Q: The target is a creatininase family protein from Thermoprotei.

Target sequence: MESYLWRELSWKEFEEICGGGECFSVIPCGSIEQHGYHLPLGTDLHIAVSLAKKAVEEAWKAGYKVLLLEPIPIGVSDMWSGNPGTLWIPLEVFIAYVKEYVLSVFRNNIKRVIVINSHGGNADPLKVALKSATSSLDPSYRAYLINYWEFVGDVIDSMFSNRFFHADEVETSIASSLGLGVKIPGKEIPYEHIKRPYSDEWHSLSLSKRPRVYFFYREGARLEVGAFNEPGRYSVEGGEAVVRAFIDRFLALLRDIRENRL

Starting minibinder: GFDFSDDLVAHFKKHPYALEAMLRSAKRYAREGETLEEFMDEVRRTRAFANNPEAQRMFAKYFLGEVSDAEVAAAQRR

Predicted starting complex, target first:
Amino acid sequence: MESYLWRELSWKEFEEICGGGECFSVIPCGSIEQHGYHLPLGTDLHIAVSLAKKAVEEAWKAGYKVLLLEPIPIGVSDMWSGNPGTLWIPLEVFIAYVKEYVLSVFRNNIKRVIVINSHGGNADPLKVALKSATSSLDPSYRAYLINYWEFVGDVIDSMFSNRFFHADEVETSIASSLGLGVKIPGKEIPYEHIKRPYSDEWHSLSLSKRPRVYFFYREGARLEVGAFNEPGRYSVEGGEAVVRAFIDRFLALLRDIRENRL
Amino acid sequence: GFDFSDDLVAHFKKHPYALEAMLRSAKRYAREGETLEEFMDEVRRTRAFANNPEAQRMFAKYFLGEVSDAEVAAAQRR
């Protein structure tokens, strides 16, 4: 039985599957960082890997030649460094590593690389890395970035009343639907009761609203809890809806790429 | 039974994932012995349905067993 896992193929099997230049590859990108009291440090990594695996499985069943690559397990997470257990990579090292990883994939005649990212702090560095990786190649080599909260943002917004930010109702719903155990039983999950750290006029924590200004400073102050926005209201079925939408749209994206000869 | 208006059908087609999630939640709430009131709190907190009284009435009847999966599926096919 053929595997969709790149690491499980022999070089000869890989050549037989992908030698015609028609394969897609998928790189999950996550993080190891604090997620309040109720979710494990590996929540982002688990979400990225789980979404990617489910999406690739369905793509494979639908007849696409899509291989799943090893995840990028540690990201740009210094904004959470004040709480024990957070791991993070300096920005420039992360960009360079991702660029070289993607270039290595391209050198195998894989012309379509899709990164599925679960961590907000990775989003801009990934754009830089992917643009840099493609900038000197024939235009037929293309990289695609999926930040999952953008990819299915309308479904998240239709489903949940709280804003998606961190270790909150939304993320806890998605994580639990993907098999992560919520470590606090019941609905009384501690979270930060801090009023918004930013004015909504200039910068919003809402995933559906673009900020008027981006601002930067040295982050990483220790938080008492590290979760936000009522994680106790999580819904497994709400998370399952987001995951289903993700898979459906991933398949639609693959079809559009193939038909548009991208 | 429930009379699905054209507006409600269009709304459910706009929010197909939220609809599916809420139907599954209704079944779980009922199976776990939760009350209609507890289920309807989740419906009202779901942004797609918070301001849609017709949808809320449909979900209440669904929880109570007065609207079937077949009826909802038929409405979705309209």

A: All structures and binding changes here are computed predictions, and none has been confirmed by measurement.

Q: What happens with Ser25 to Glu and Glu42 to Arg in the binder?

A: Ser25, in helix 2, hydrogen-bonds to target Glu237, and Glu42, in helix 3, to target Ser235. Predicted binding is greatly reduced. The mutant has no reliable bound structure, and the pair alone cannot show which mutation is responsible.

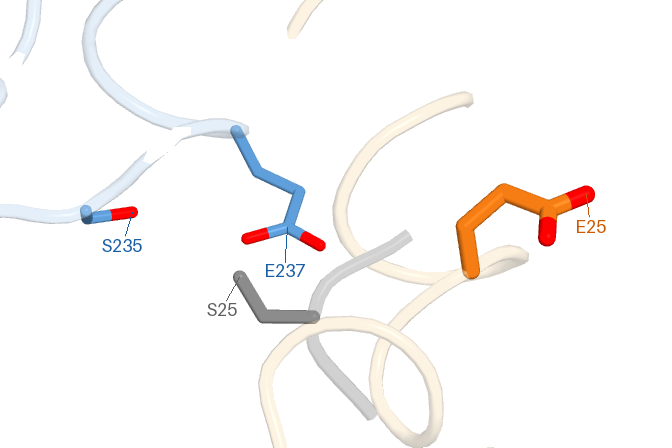
Ser25 to Glu overlaid on the earlier pose near target Ser235 and Glu237, with the old side chain gray, the new one orange and target residues blue. In every panel, a dashed line is a polar contact in that particular model; the description keeps to bonds found in a majority of the models.

Q: And Ser25 to Glu alone?

A: The serine rests against target Glu237 as well as bonding to it. This mutant is a far poorer predicted binder. Its placement is uncertain, but repulsion between neighboring carboxylates is a likely cause.

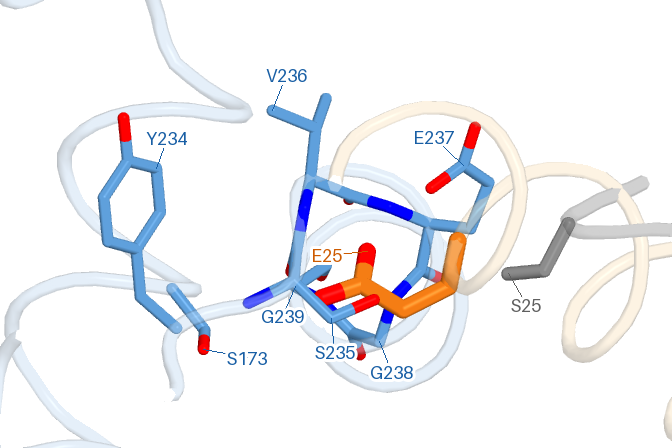
Ser25 to Glu overlaid on the earlier pose, near target Ser235, Glu237 and Gly238.

Q: What about Ala18 to Val with Glu42 to Arg?

A: Ala18, in helix 2, grazes target Ser158 and Met159, while Glu42 bonds to target Ser235. The pair is predicted to diminish binding sharply, leaving no dependable contacts to interpret.

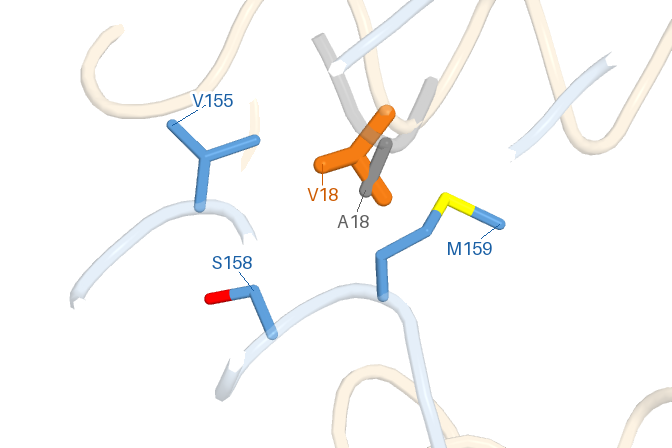
Ala18 to Val beside target Val155, Ser158 and Met159.

Q: How does Arg28 to Met fare?

A: Arg28, in helix 2, lies against target Glu237 in a salt bridge. Predicted binding is much reduced. No clear binding position emerges, plausibly because neutral methionine cannot replace the charge pairing.

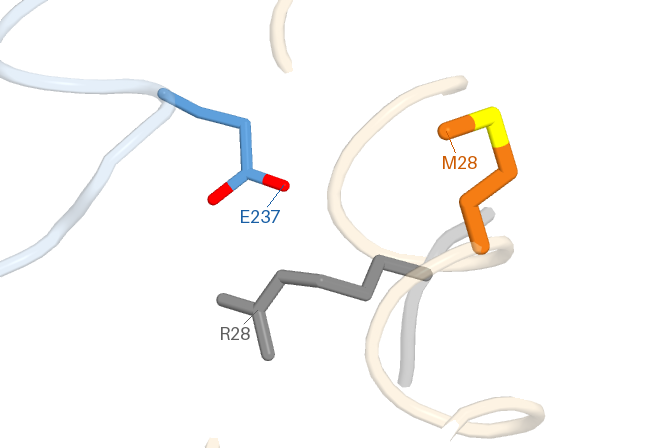
Arg28 to Met overlaid on the earlier pose, with target Glu237.

Q: What does Ala18 to Val do by itself?

A: The alanine only brushes target Ser158 and Met159. Replacing it gives a far poorer predicted binder. The modelled complex is too uncertain to say why.

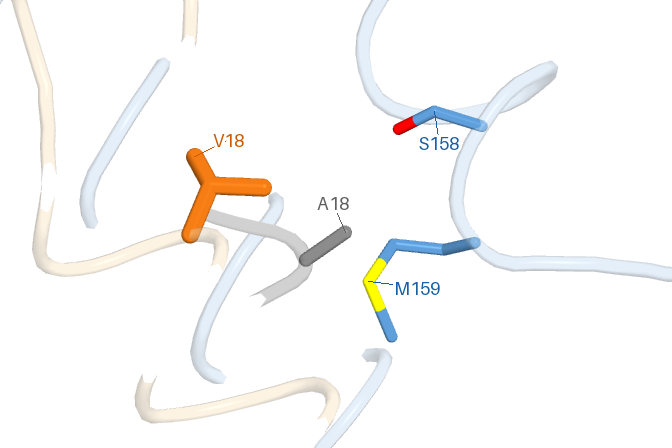
Ala18 to Val with target Ser158 and Met159.

Q: And Glu42 to Arg by itself?

A: This removes the carboxylate that bonds to target Ser235. Predicted binding is strongly reduced, with no trustworthy placement to explain it. The starting sequence remains the working design.

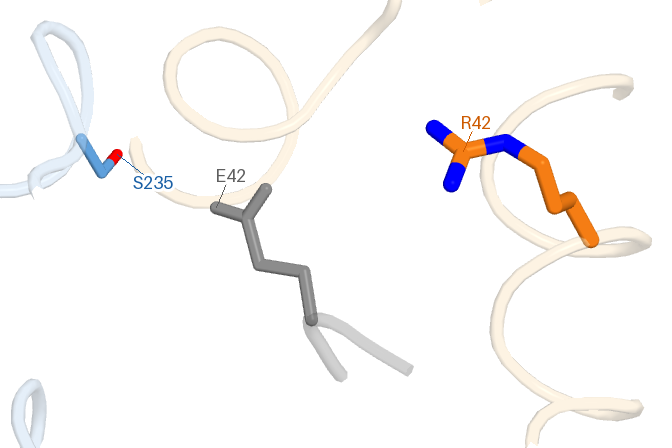
Glu42 to Arg overlaid on the earlier pose, with target Ser235.

Q: What about Ala18 to Val with Glu34 to Lys?

A: Ala18 lightly meets target Ser158 and Met159, and Glu34 sits in a loop with no lasting target contact. Predicted binding is greatly improved, and this mutant becomes the working design. Val18 nestles against Ser158 and Met159, binder Tyr17 reaches target Ala241, and binder Glu20 forms a salt bridge with target Arg244, though binder Arg24 also nears that positive charge.

Valine plausibly fills space beside the methionine, but it fared badly alone, so Lys34 matters in this pairing. The contacts don't explain how, since the lysine has no steady target partner either.

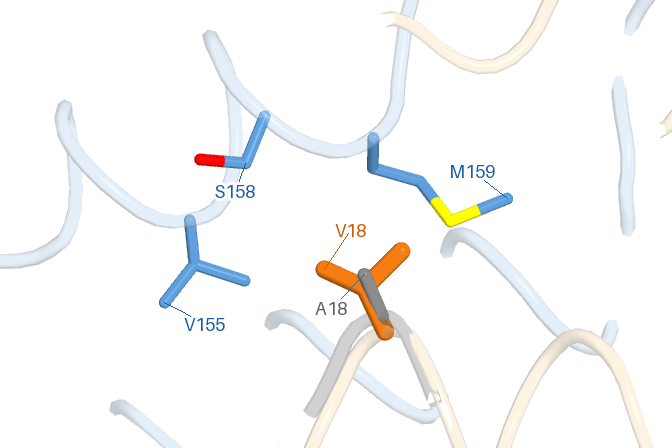
Ala18 to Val near target Val155, Ser158 and Met159.

Q: From there, what do Val18 to Ala and Asn52 to Arg do?

A: Val18 sits against target Ser158 and Met159, while loop residue Asn52 has no persistent target contact. The pair is predicted to diminish binding. Ala18 only skims that patch and Arg52 finds no partner. Binder His15 loses a hydrogen bond to target Ser158, and Tyr17 leaves target Ala241. Looser packing is a likely cause, though Arg52 may contribute.

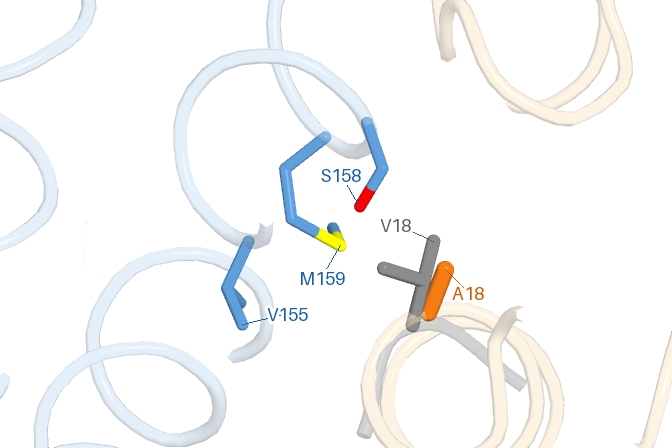
Val18 to Ala near target Val155, Ser158 and Met159.

Q: How about Glu20 to Asp with Ala21 to His?

A: Both are in helix 2, where Glu20 pairs with target Arg244 and Ala21 tucks against target Met159 and Glu237. The mutant is a poorer predicted binder. Both new residues keep those contacts, but binder Tyr17 loses target Ala241 and Arg244, and binder Arg24 trades its salt bridge with target Glu240 for contact with Arg244. The bulky histidine may displace its neighbors, although its effect is not isolated.

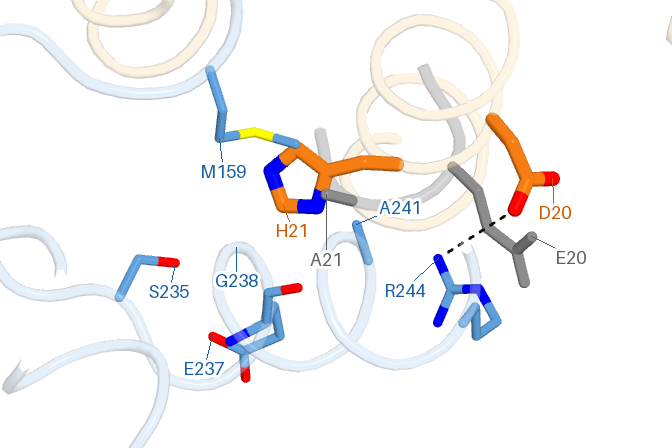
Ala21 to His and Glu20 to Asp, with target Met159, Glu237, Ala241 and Arg244.

Q: What does Ser25 to Glu do in this working design?

A: Ser25 still hydrogen-bonds to target Glu237. Predicted binding is reduced. Glu25 bonds to target Ser235 instead but lies against Glu237, where repulsion probably outweighs the new bond.

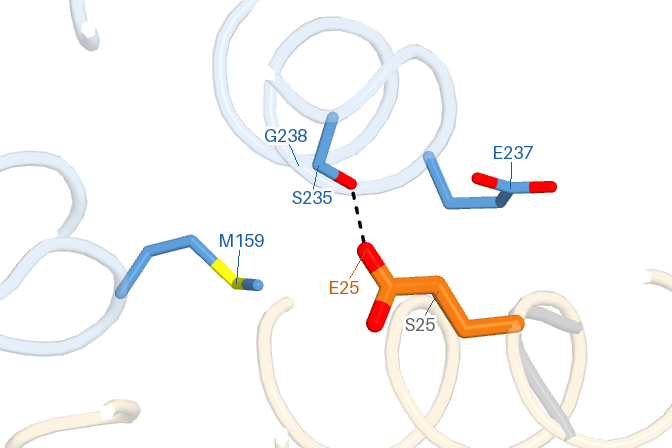
Ser25 to Glu among target Met159, Ser235, Glu237 and Gly238.

Q: And Tyr17 to Phe?

A: Tyr17, in helix 2, lies across target Val155, Ala241, Arg244, Ala245 and Asp248, and hydrogen-bonds to Asp248. The mutation is predicted to diminish binding. Phenylalanine keeps most of the packing but loses Val155 and the hydrogen bond, suggesting that the hydroxyl helps anchor the ring. A new salt bridge from binder Asp41 to target Arg233 apparently cannot compensate.

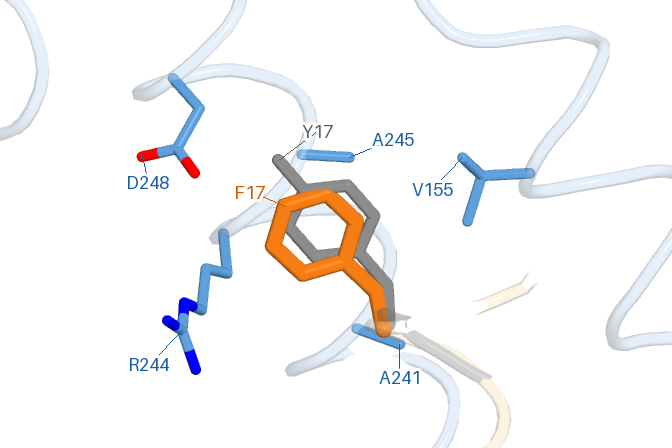
Tyr17 to Phe with target Val155, Ala241, Arg244, Ala245 and Asp248.

Q: What happens with Ala21 to Met?

A: The alanine's methyl group meets target Met159 and Glu237. Predicted binding is sharply reduced. Methionine also reaches target Gly238, but binder His15 loses its bond to target Ser158, and binder Tyr17 and Ser25 lose packing against target Ala241 and Glu237, respectively. As with histidine, a large side chain seems to disturb the seating of the helix.

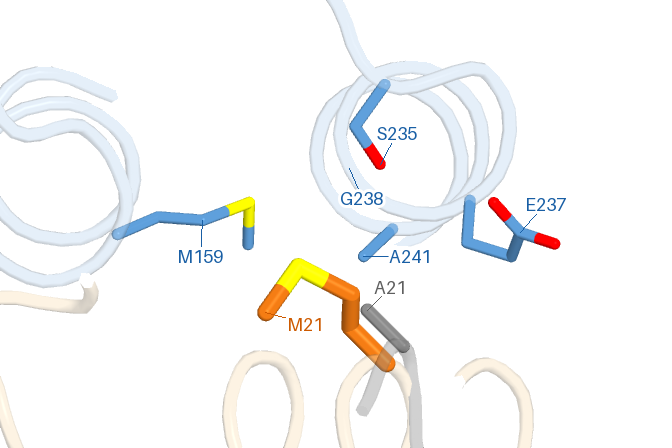
Ala21 to Met near target Met159, Glu237, Gly238 and Ala241.

Q: What about Glu20 to Lys with Ala48 to Leu?

A: Glu20 pairs with target Arg244, and loop residue Ala48 touches target Ser158, sharing a backbone hydrogen bond. This is a much poorer predicted binder. Leu48 keeps those contacts, but Lys20 has no steady partner, binder His15 loses its bond to Ser158, and binder Arg47 no longer rests on target Ser158 and Ser161. Charge reversal or crowding of the loop could be responsible.

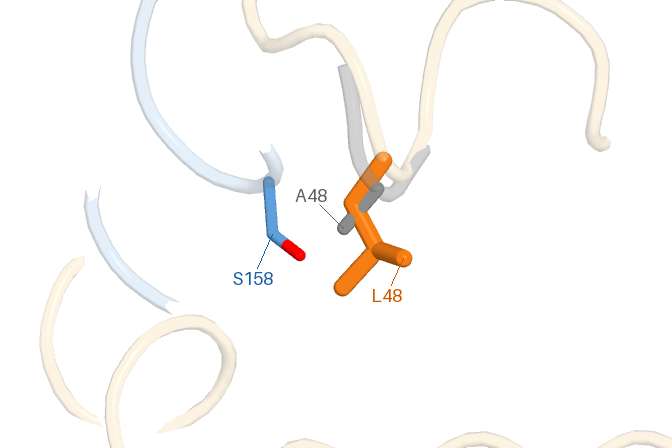
Ala48 to Leu beside target Ser158.

Q: How does Arg28 to His fare?

A: Arg28 forms its salt bridge with target Glu237. With histidine, predicted binding is reduced. The ring still touches Glu237 but makes no salt bridge, probably because it is shorter and mostly uncharged. Like the methionine result, this points to a need for positive charge.

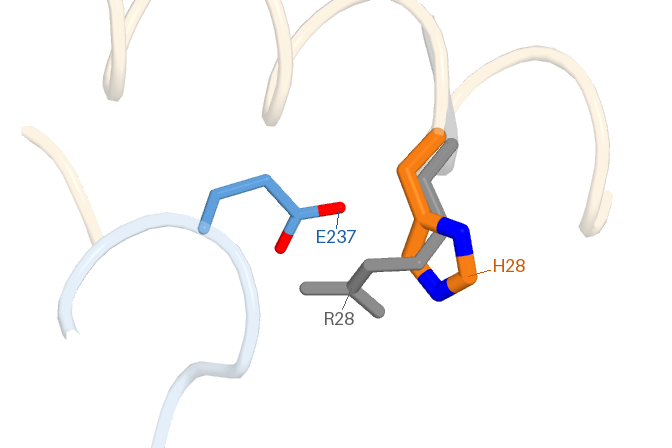
Arg28 to His beside target Glu237.

Q: And Glu20 to Arg?

A: Glu20 offers an opposite charge to target Arg244. Predicted binding is essentially unchanged, and the working design keeps glutamate. Arg20 lies against Arg244 despite their like charges, while binder Arg24 is no longer close to it. These effects may cancel, or the salt bridge may contribute little.

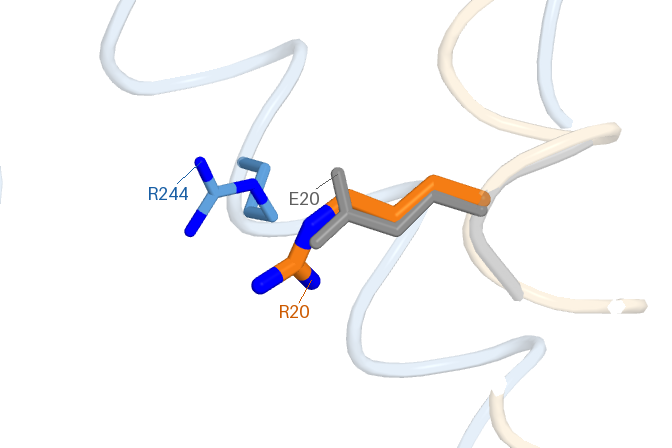
Glu20 to Arg beside target Arg244.

Q: What does Glu42 to Arg do in the present background?

A: Here Glu42 makes only glancing contact with target Ser235. The mutation is predicted to boost binding and joins the working design. Arg42 forms a salt bridge with target Glu169 and hydrogen-bonds to the backbone of target Arg233 and Tyr234. Binder Arg45 also pairs with Glu169 and gains a backbone bond to target Ser161. Arginine's long, positive side chain seems to suit this acidic site. It fared badly in the starting design, so its benefit appears to depend on the Val18 and Lys34 background.

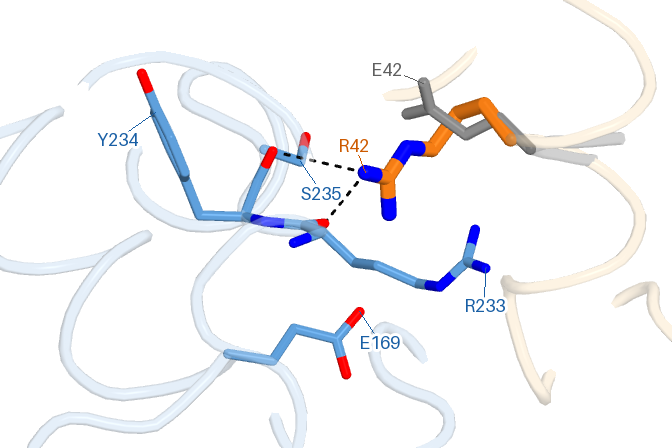
Glu42 to Arg with target Glu169, Arg233, Tyr234 and Ser235.

Q: What about Ala21 to Glu?

A: Ala21 still fits against target Met159 and Glu237. Predicted binding is greatly reduced. Glu21 keeps both contacts and gains a salt bridge with target Arg244, but binder Tyr17 leaves target Ala241, Arg24 loses target Glu240 and nears Arg244, and Ser25 loses its bond to target Glu237. Extra bulk and negative charge probably cost more than the new bridge gives.

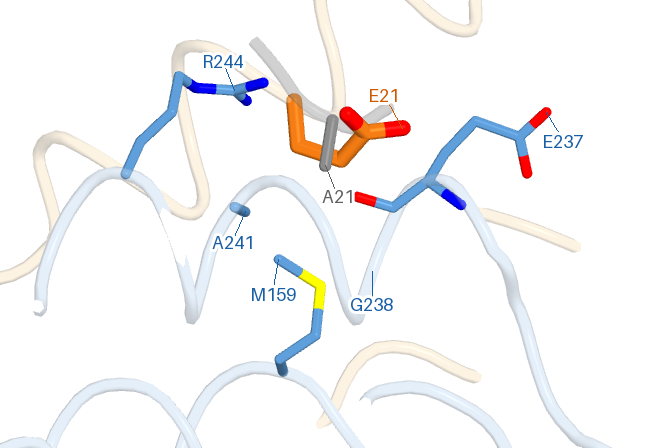
Ala21 to Glu near target Met159, Glu237, Ala241 and Arg244.

Q: Which design comes out best overall?

A: It carries Ala18 to Val, Glu34 to Lys and Glu42 to Arg, and is a far better predicted binder than the start, with a confidently modelled interface.

Final sequence: GFDFSDDLVAHFKKHPYVLEAMLRSAKRYAREGKTLEEFMDRVRRTRAFANNPEAQRMFAKYFLGEVSDAEVAAAQRR

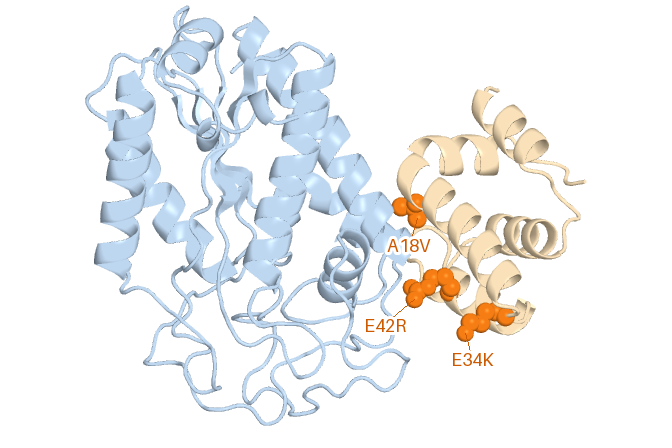
The final complex, with the target pale blue, the binder pale orange and side chains that differ from the start as orange spheres.

Q: What does this target want from a binder?

A: The predictions favor a closely seated helix 2. That means tyrosine at 17 to bond with target Asp248, a small alanine at 21 against target Met159, and valine at 18 beside it, provided Lys34 is also present. Target Glu237 is best met by a small hydrogen-bonding serine at 25 and a positive arginine at 28, while binder Arg24 pairs with target Glu240.

With those in place, arginine is favored at 42, joining binder Arg45 at target Glu169. The binder's loop at 46 to 48 holds the target stretch around Ser158, largely through hydrogen bonds to its backbone. Position 20 accepts either glutamate or arginine.

The predictions disfavor bulk at 21, negative charge at 25, and losing the hydroxyl at 17 or the charge at 28. They also caution against judging a mutation in only one background, since Val18 and Arg42 each diminish predicted binding alone, yet both belong to the best design.